A nanobody against a DUF427 domain-containing protein

An arginine sits on a short helix of our target, a DUF427 domain-containing protein from Paracoccaceae. It is a long, positively charged side chain in a stretch rich in alanines, and it marks the site we are looking at today. The binder is a nanobody. All structures here are computer models, and all effects on binding are predicted from those models rather than measured.

Here is the target: MASDIRIRKVPGRWVVRSDGAVLAETADALELEEDTLAPIILFPREDVAMAFLDAEGREDRALGTTQHFALVDASTTTPAVAWSVETPHADAARLAGHIAFDMRKVTVERL

And here is the starting nanobody: EVQLVESGGGLVQAGGSLRLSCVASGILVRDYDFAWYRQPPGNERDWVATIQGSRKYYADSVKGRFTVSRDNAKNTLYLQMNSLEPEDTATYYCWDIDHKIWGQGTLVTVSS

The two are predicted to dock like this:
Amino acid sequence: MASDIRIRKVPGRWVVRSDGAVLAETADALELEEDTLAPIILFPREDVAMAFLDAEGREDRALGTTQHFALVDASTTTPAVAWSVETPHADAARLAGHIAFDMRKVTVERL
Amino acid sequence: EVQLVESGGGLVQAGGSLRLSCVASGILVRDYDFAWYRQPPGNERDWVATIQGSRKYYADSVKGRFTVSRDNAKNTLYLQMNSLEPEDTATYYCWDIDHKIWGQGTLVTVSS
């Protein structure tokens, strides 16, 4: 079932950090707005340090089949840090190849 | 005003190749983002590929076999389909992400 969504390209350089480490940096970020939910900033997968992310579950969501990722460092694993829409429905087609991060668990900021 | 017209579909044997075209009018393809979707018989439309600036993304099922591209001089998007399998049988649609416009679709049938 489709949600009322808006996906737009956002200006500036954006970065994702965890404990000082940079997990992602891009000048090509997207903003996803779903209904009344807080906006989500997404990063092209090519601009994400995917080596720090382990795939954990997939589920069918309104936007399409969604892959979830855990953040893995030398001593800890933090579940559900990131996700991507692997098979986007038409209204979410621009999200293909992008990674979203849970801002409660990592810092997402515009530089 | 904005129109997309797909062509190039047809019947092809497994292992074959086919190039689909999506000719745009009313806009310049170089300025916008596009995707290809396909609808297998009796199923919903499935995402195939997205072209977004210079970035190209593919569904796992077609990665390495399909290539999306654009020819700005001809105002056309292409989907090159190689190593076709019967599971690729579907109506293929071009999708203008920015204007939310579908083309009419072009049928691809892959026989075994």

Numbering runs sequentially along each chain, with no antibody scheme. Our arginine is target R94, and in the starting model the binder surrounds it with D33 from CDR1, Q52 from CDR2, and I97 and D98 from CDR3. Nearby, the binder's framework residues Y37, W47 and W102 lie against the target's P88 to A96 stretch. Each mutant is made from the best design so far, which I call the reference, and is compared with it. We begin with the starting nanobody in that role.

I97E, in CDR3, gives a predicted loss. The isoleucine rests against target A93 and R94, while the glutamate keeps only R94 and forms no salt bridge with it. Binder Y37 also loses its hydrogen bonds to the backbone of target P88 and H89, and binder K100 ends up near the like-charged R94. An acid beside an arginine sounds attractive, but this position seems to need nonpolar contact.

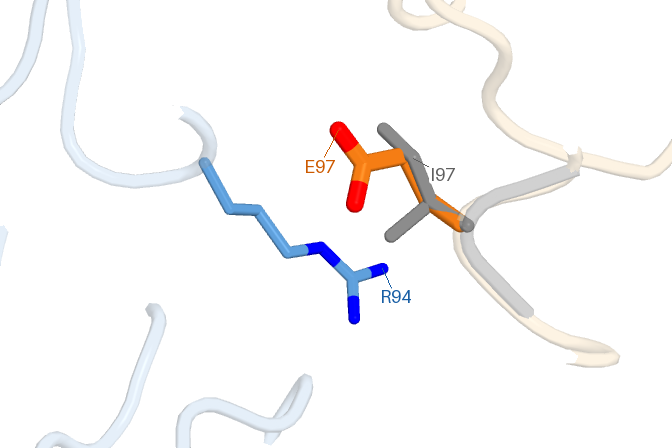
I97E near target R94, with the old binder laid onto the new pose; old side chains are gray, new ones orange and target residues blue. In every panel, a dashed line is a polar contact in that particular model; the text goes by what most predictions agree on, which may be fewer bonds.

D98E, one residue along, comes out far behind in the prediction. The aspartate makes a salt bridge with target R94, and with glutamate the model finds no reliable binding arrangement. The charge is the same, so the extra methylene presumably matters.

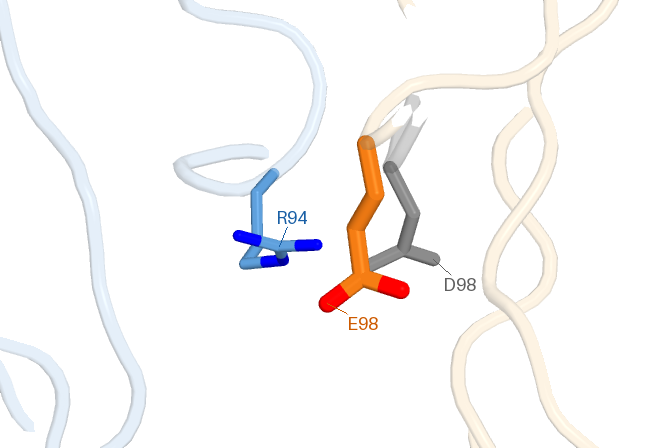
D98E with target R94, laid onto the reference pose.

With K100R, also in CDR3, predicted affinity is much lower. The lysine pairs with target D91, whereas the arginine mutant cannot be placed with confidence. The broader guanidinium group may fit poorly where the small amine sits.

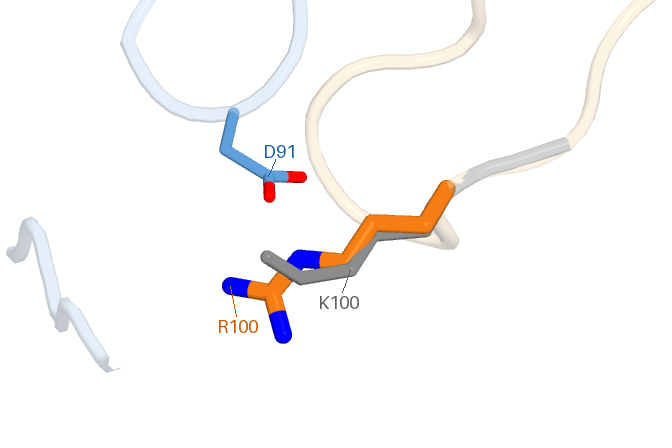
K100R with target D91, laid onto the reference pose.

D98Y is expected to hurt badly. Tyrosine removes the charge that pairs with target R94, and no dependable complex emerges. An aromatic ring can stack on an arginine, but we see no sign that it makes up for the salt bridge.

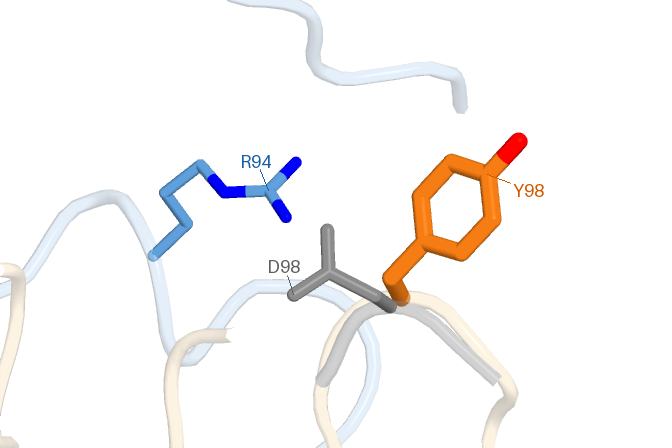
D98Y beside target R94, shown on the reference pose.

For I97G we get a large predicted loss. Glycine has no side chain to cover target A93 and R94, and the docking becomes uncertain. The lost contact and a floppier CDR3 could both contribute.

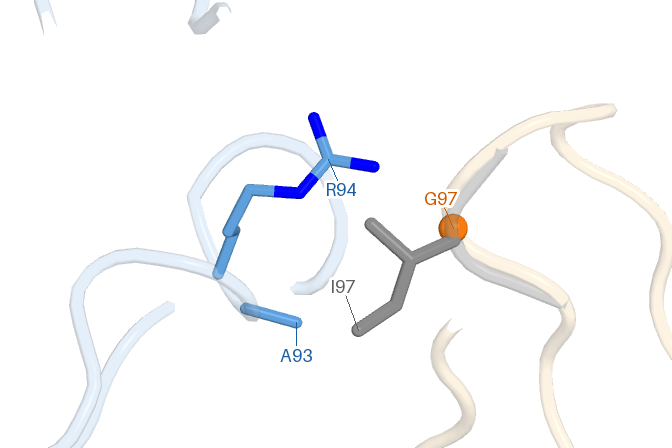
I97G with target A93 and R94, shown on the reference pose.

T50V/R55E, a pair in CDR2, falls far behind in the prediction. In the reference, T50 hydrogen-bonds to the backbone of target A93, and R55 lies against target P44 while forming salt bridges with D28, E46 and D47. Valine has no hydroxyl, and glutamate would face an acidic patch with a negative charge. The mutant has no convincing pose, and we cannot divide the blame between its mutations.

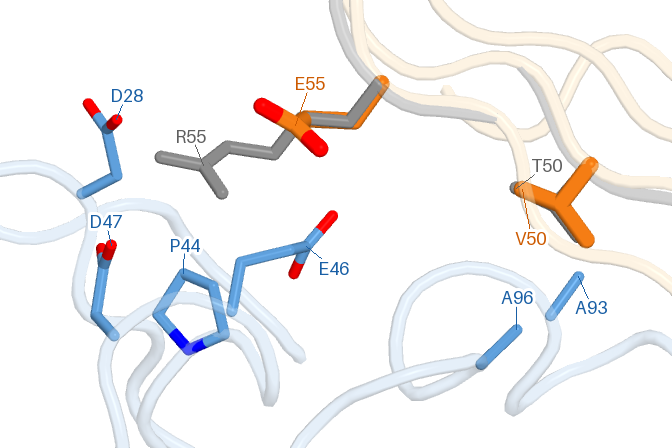
T50V/R55E on the reference pose, with target D28, P44, E46, D47, A93 and A96.

D33W, in CDR1, lowers predicted affinity sharply. The aspartate pairs with both K9 and R94 of the target, and with tryptophan the model fails to settle on a binding mode. A neutral ring probably serves these positive charges poorly, and its bulk may add to the trouble.

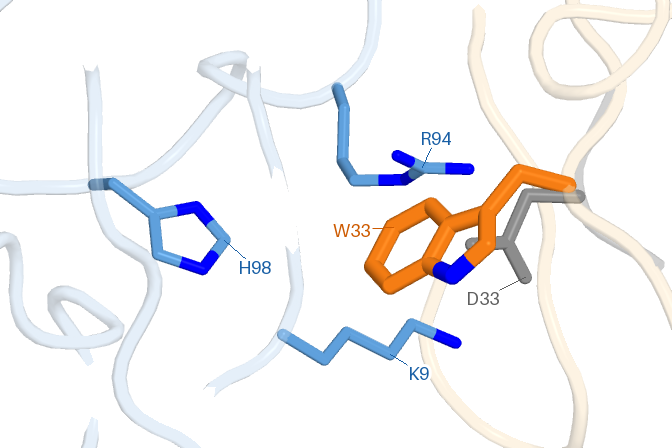
D33W on the reference pose, with target K9, R94 and H98.

D33P/W95V, spanning CDR1 and CDR3, is a predicted loss. Proline touches target R94 but gives up the salt bridges. Binder W95 lies on target A90 and hydrogen-bonds to its backbone, while the smaller valine makes no lasting contact. Binder Y37, T50 and Q52 also lose hydrogen bonds to the target backbone at A90, A93 and R94, respectively. The disturbance spreads, though we cannot say from which mutation.

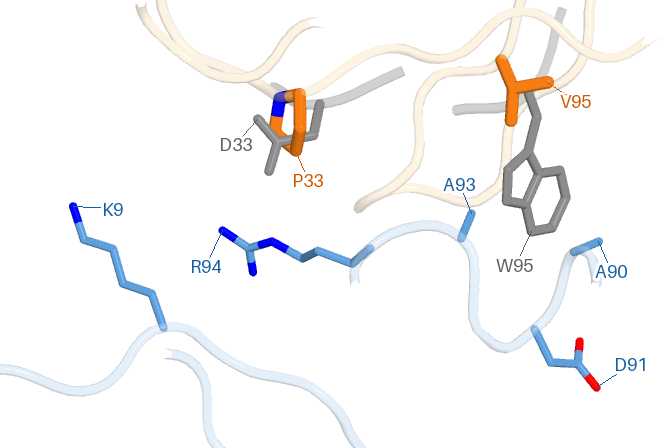
D33P/W95V with target K9, A90, D91, A93 and R94.

I97P comes out behind in the prediction. The isoleucine's contacts with target A93 and R94 give way to an uncertain placement of the whole binder. Proline is nonpolar too, but it is shorter and constrains the backbone, which suggests that shape counts here as well.

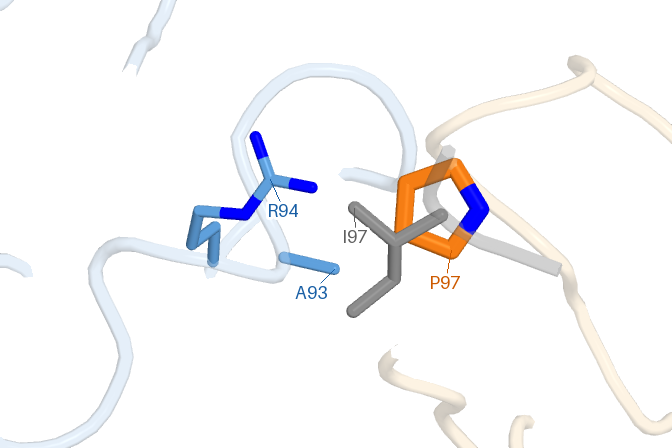
I97P with target A93 and R94, laid onto the reference pose.

D98P is expected to hurt. The salt bridge to target R94 disappears and the nanobody docks differently, with the proline just grazing target A51. This fits the idea that the aspartate helps hold the original orientation.

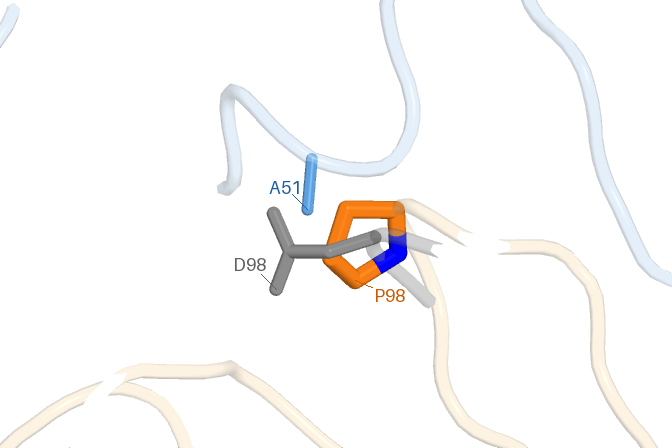
D98P near target A51, with the old binder laid onto the new pose.

R55K, in CDR2, brings a large predicted loss. Lysine keeps the positive charge, yet the model no longer docks the binder reliably. Arginine can spread hydrogen bonds across target D28, E46 and D47, and a single amine probably cannot span that patch.

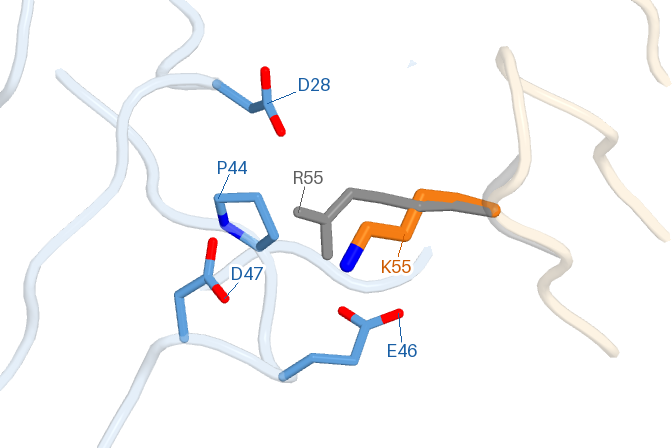
R55K on the reference pose, with target D28, P44, E46 and D47.

Predicted affinity is much lower for W95D/D98E, both in CDR3. The ring that covers target A90 becomes a small acid, the partner of target R94 grows longer, and no trustworthy pose remains. D98E does comparable harm alone, so we learn little about W95D.

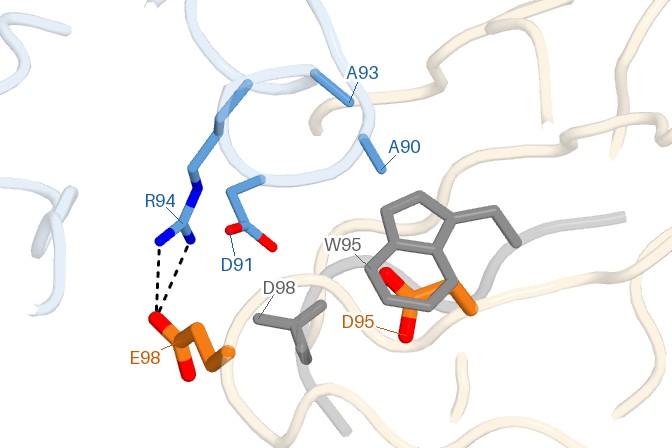
W95D/D98E with target A90, D91, A93 and R94.

D98W ends up far behind in the prediction. Again the acid facing target R94 is gone, and the binding arrangement is unresolved. A longer acid, a proline and now both aromatic replacements have fallen short, suggesting a need for aspartate's charge and length together.

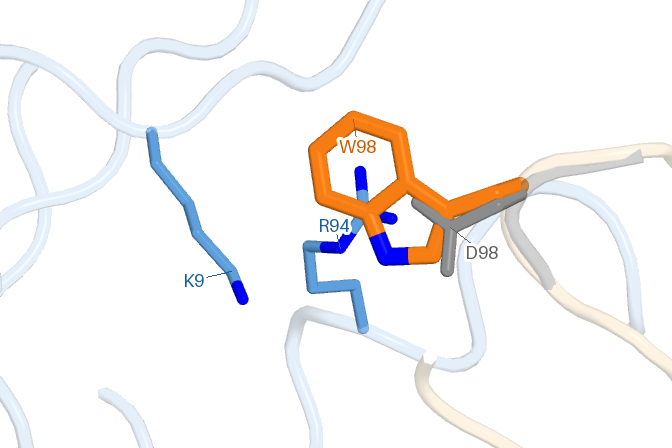
D98W with target K9 and R94, laid onto the reference pose.

K100Q is expected to hurt a great deal. Glutamine can hydrogen-bond but cannot replace the salt bridge to target D91, and the model offers no firm placement. Taken with the arginine mutant, this points to a preference for lysine itself.

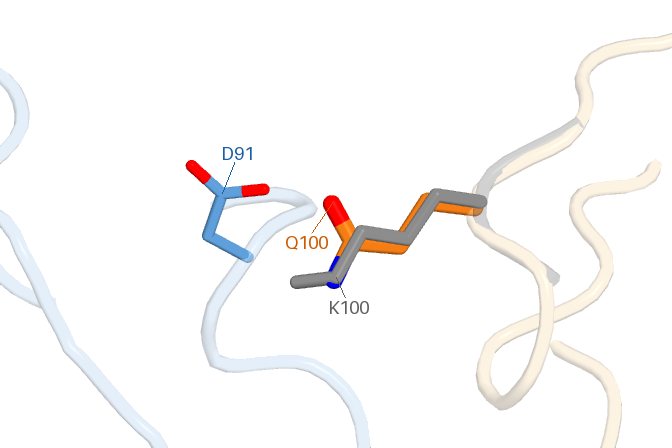
K100Q beside target D91, shown on the reference pose.

I97Y/D98F produces a large predicted loss. Aromatic rings replace both the aliphatic contact on target A93 and R94 and the salt bridge to R94, leaving no credible pose. Other rings at binder position 98 do as badly alone, so the tyrosine's own effect stays unknown.

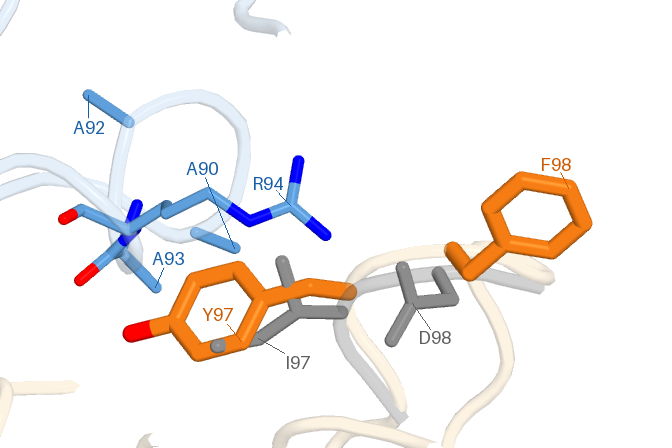
I97Y/D98F on the reference pose, with target A90, A92, A93 and R94.

With R55K/I97E, predicted affinity is far lower. The mutations alter the contacts at the target's acidic patch and at its A93 and R94, and the docking is again unreliable. Each is unfavorable alone, and neither rescues the other.

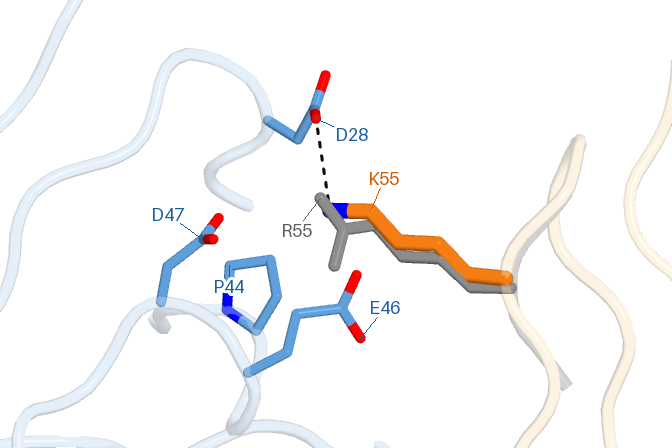
R55K, from the R55K/I97E mutant, with target D28, P44, E46 and D47.

R30K, in CDR1, gives a predicted gain. Neither the arginine nor the lysine stays in contact with the target, so the contacts do not explain it. We carry K30 forward, and this mutant becomes the reference.

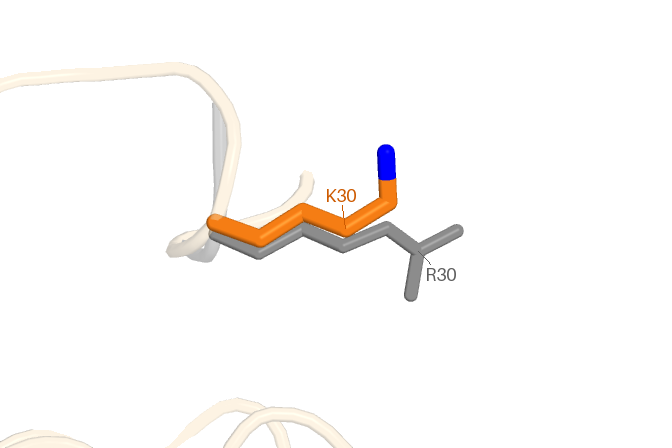
R30K, with no target residue close enough to be drawn.

Y57N, in CDR2, comes out ahead in the prediction. The tyrosine hydrogen-bonds to target E46 and lies against E46, A96, G97 and H98. Asparagine keeps just A96 and G97, and binder W47 loses contact with target E86 and T87. Fewer contacts can evidently accompany a better prediction, perhaps because a small polar side chain fits more easily against this loop. N57 joins K30 in the reference.

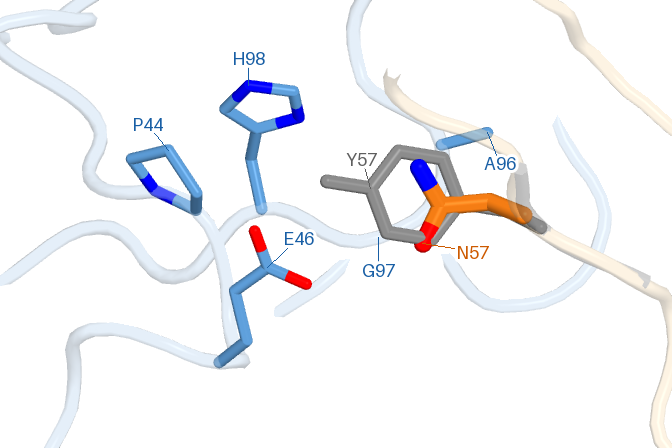
Y57N with target P44, E46, A96, G97 and H98.

Y32D/Q52V, spanning CDR1 and CDR2, is expected to help. Binder position 32 has no persistent target contact before or after, and position 52 rests against target R94 as either glutamine or valine. Valine may suit the arginine's aliphatic stem, and the added acid may favor the approach to target K9 and R94. Both are guesses, and neither mutation is tested alone. We keep the pair.

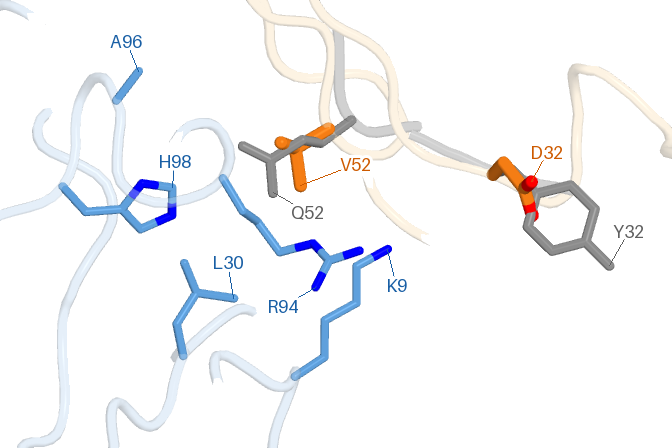
Y32D/Q52V with target K9, L30, R94, A96 and H98.

The best design overall is therefore R30K/Y32D/Q52V/Y57N, whose predicted affinity is much higher than that of the starting nanobody. Its interface is modelled with confidence, keeps the original salt bridges, and includes a hydrogen bond from binder N57 to the backbone of target A96.

Here is its sequence: EVQLVESGGGLVQAGGSLRLSCVASGILVKDDDFAWYRQPPGNERDWVATIVGSRKNYADSVKGRFTVSRDNAKNTLYLQMNSLEPEDTATYYCWDIDHKIWGQGTLVTVSS

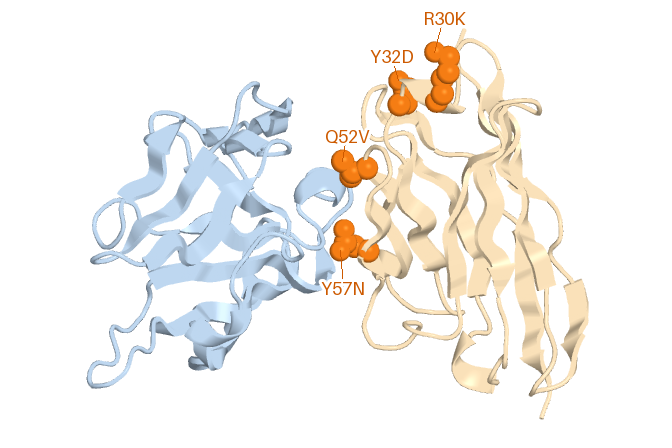
The whole final complex, with the target pale blue, the binder pale orange and the side chains that differ from the start as orange spheres.

So what does this target want from a binder? Around target R94, the predictions favor aspartates at binder positions 33 and 98, with the former also reaching target K9, and an isoleucine at 97 covering target A93 and R94. They favor arginine at binder 55 for the target's acidic D28, E46 and D47, and lysine at binder 100 for target D91. The models also keep binder Y37, W47, W95 and W102 against the target's P88 to A96 stretch, with T50 bonded to its backbone, although none of these is tested alone.

The predicted gains come from around that core: a small polar asparagine at binder 57, lysine at 30, and valine at 52 together with aspartate at 32. What the predictions advise against is putting rings in place of the core aspartates, putting glycine, proline or an acid at binder 97, and disturbing the salt bridges, even with a substitution that keeps the charge.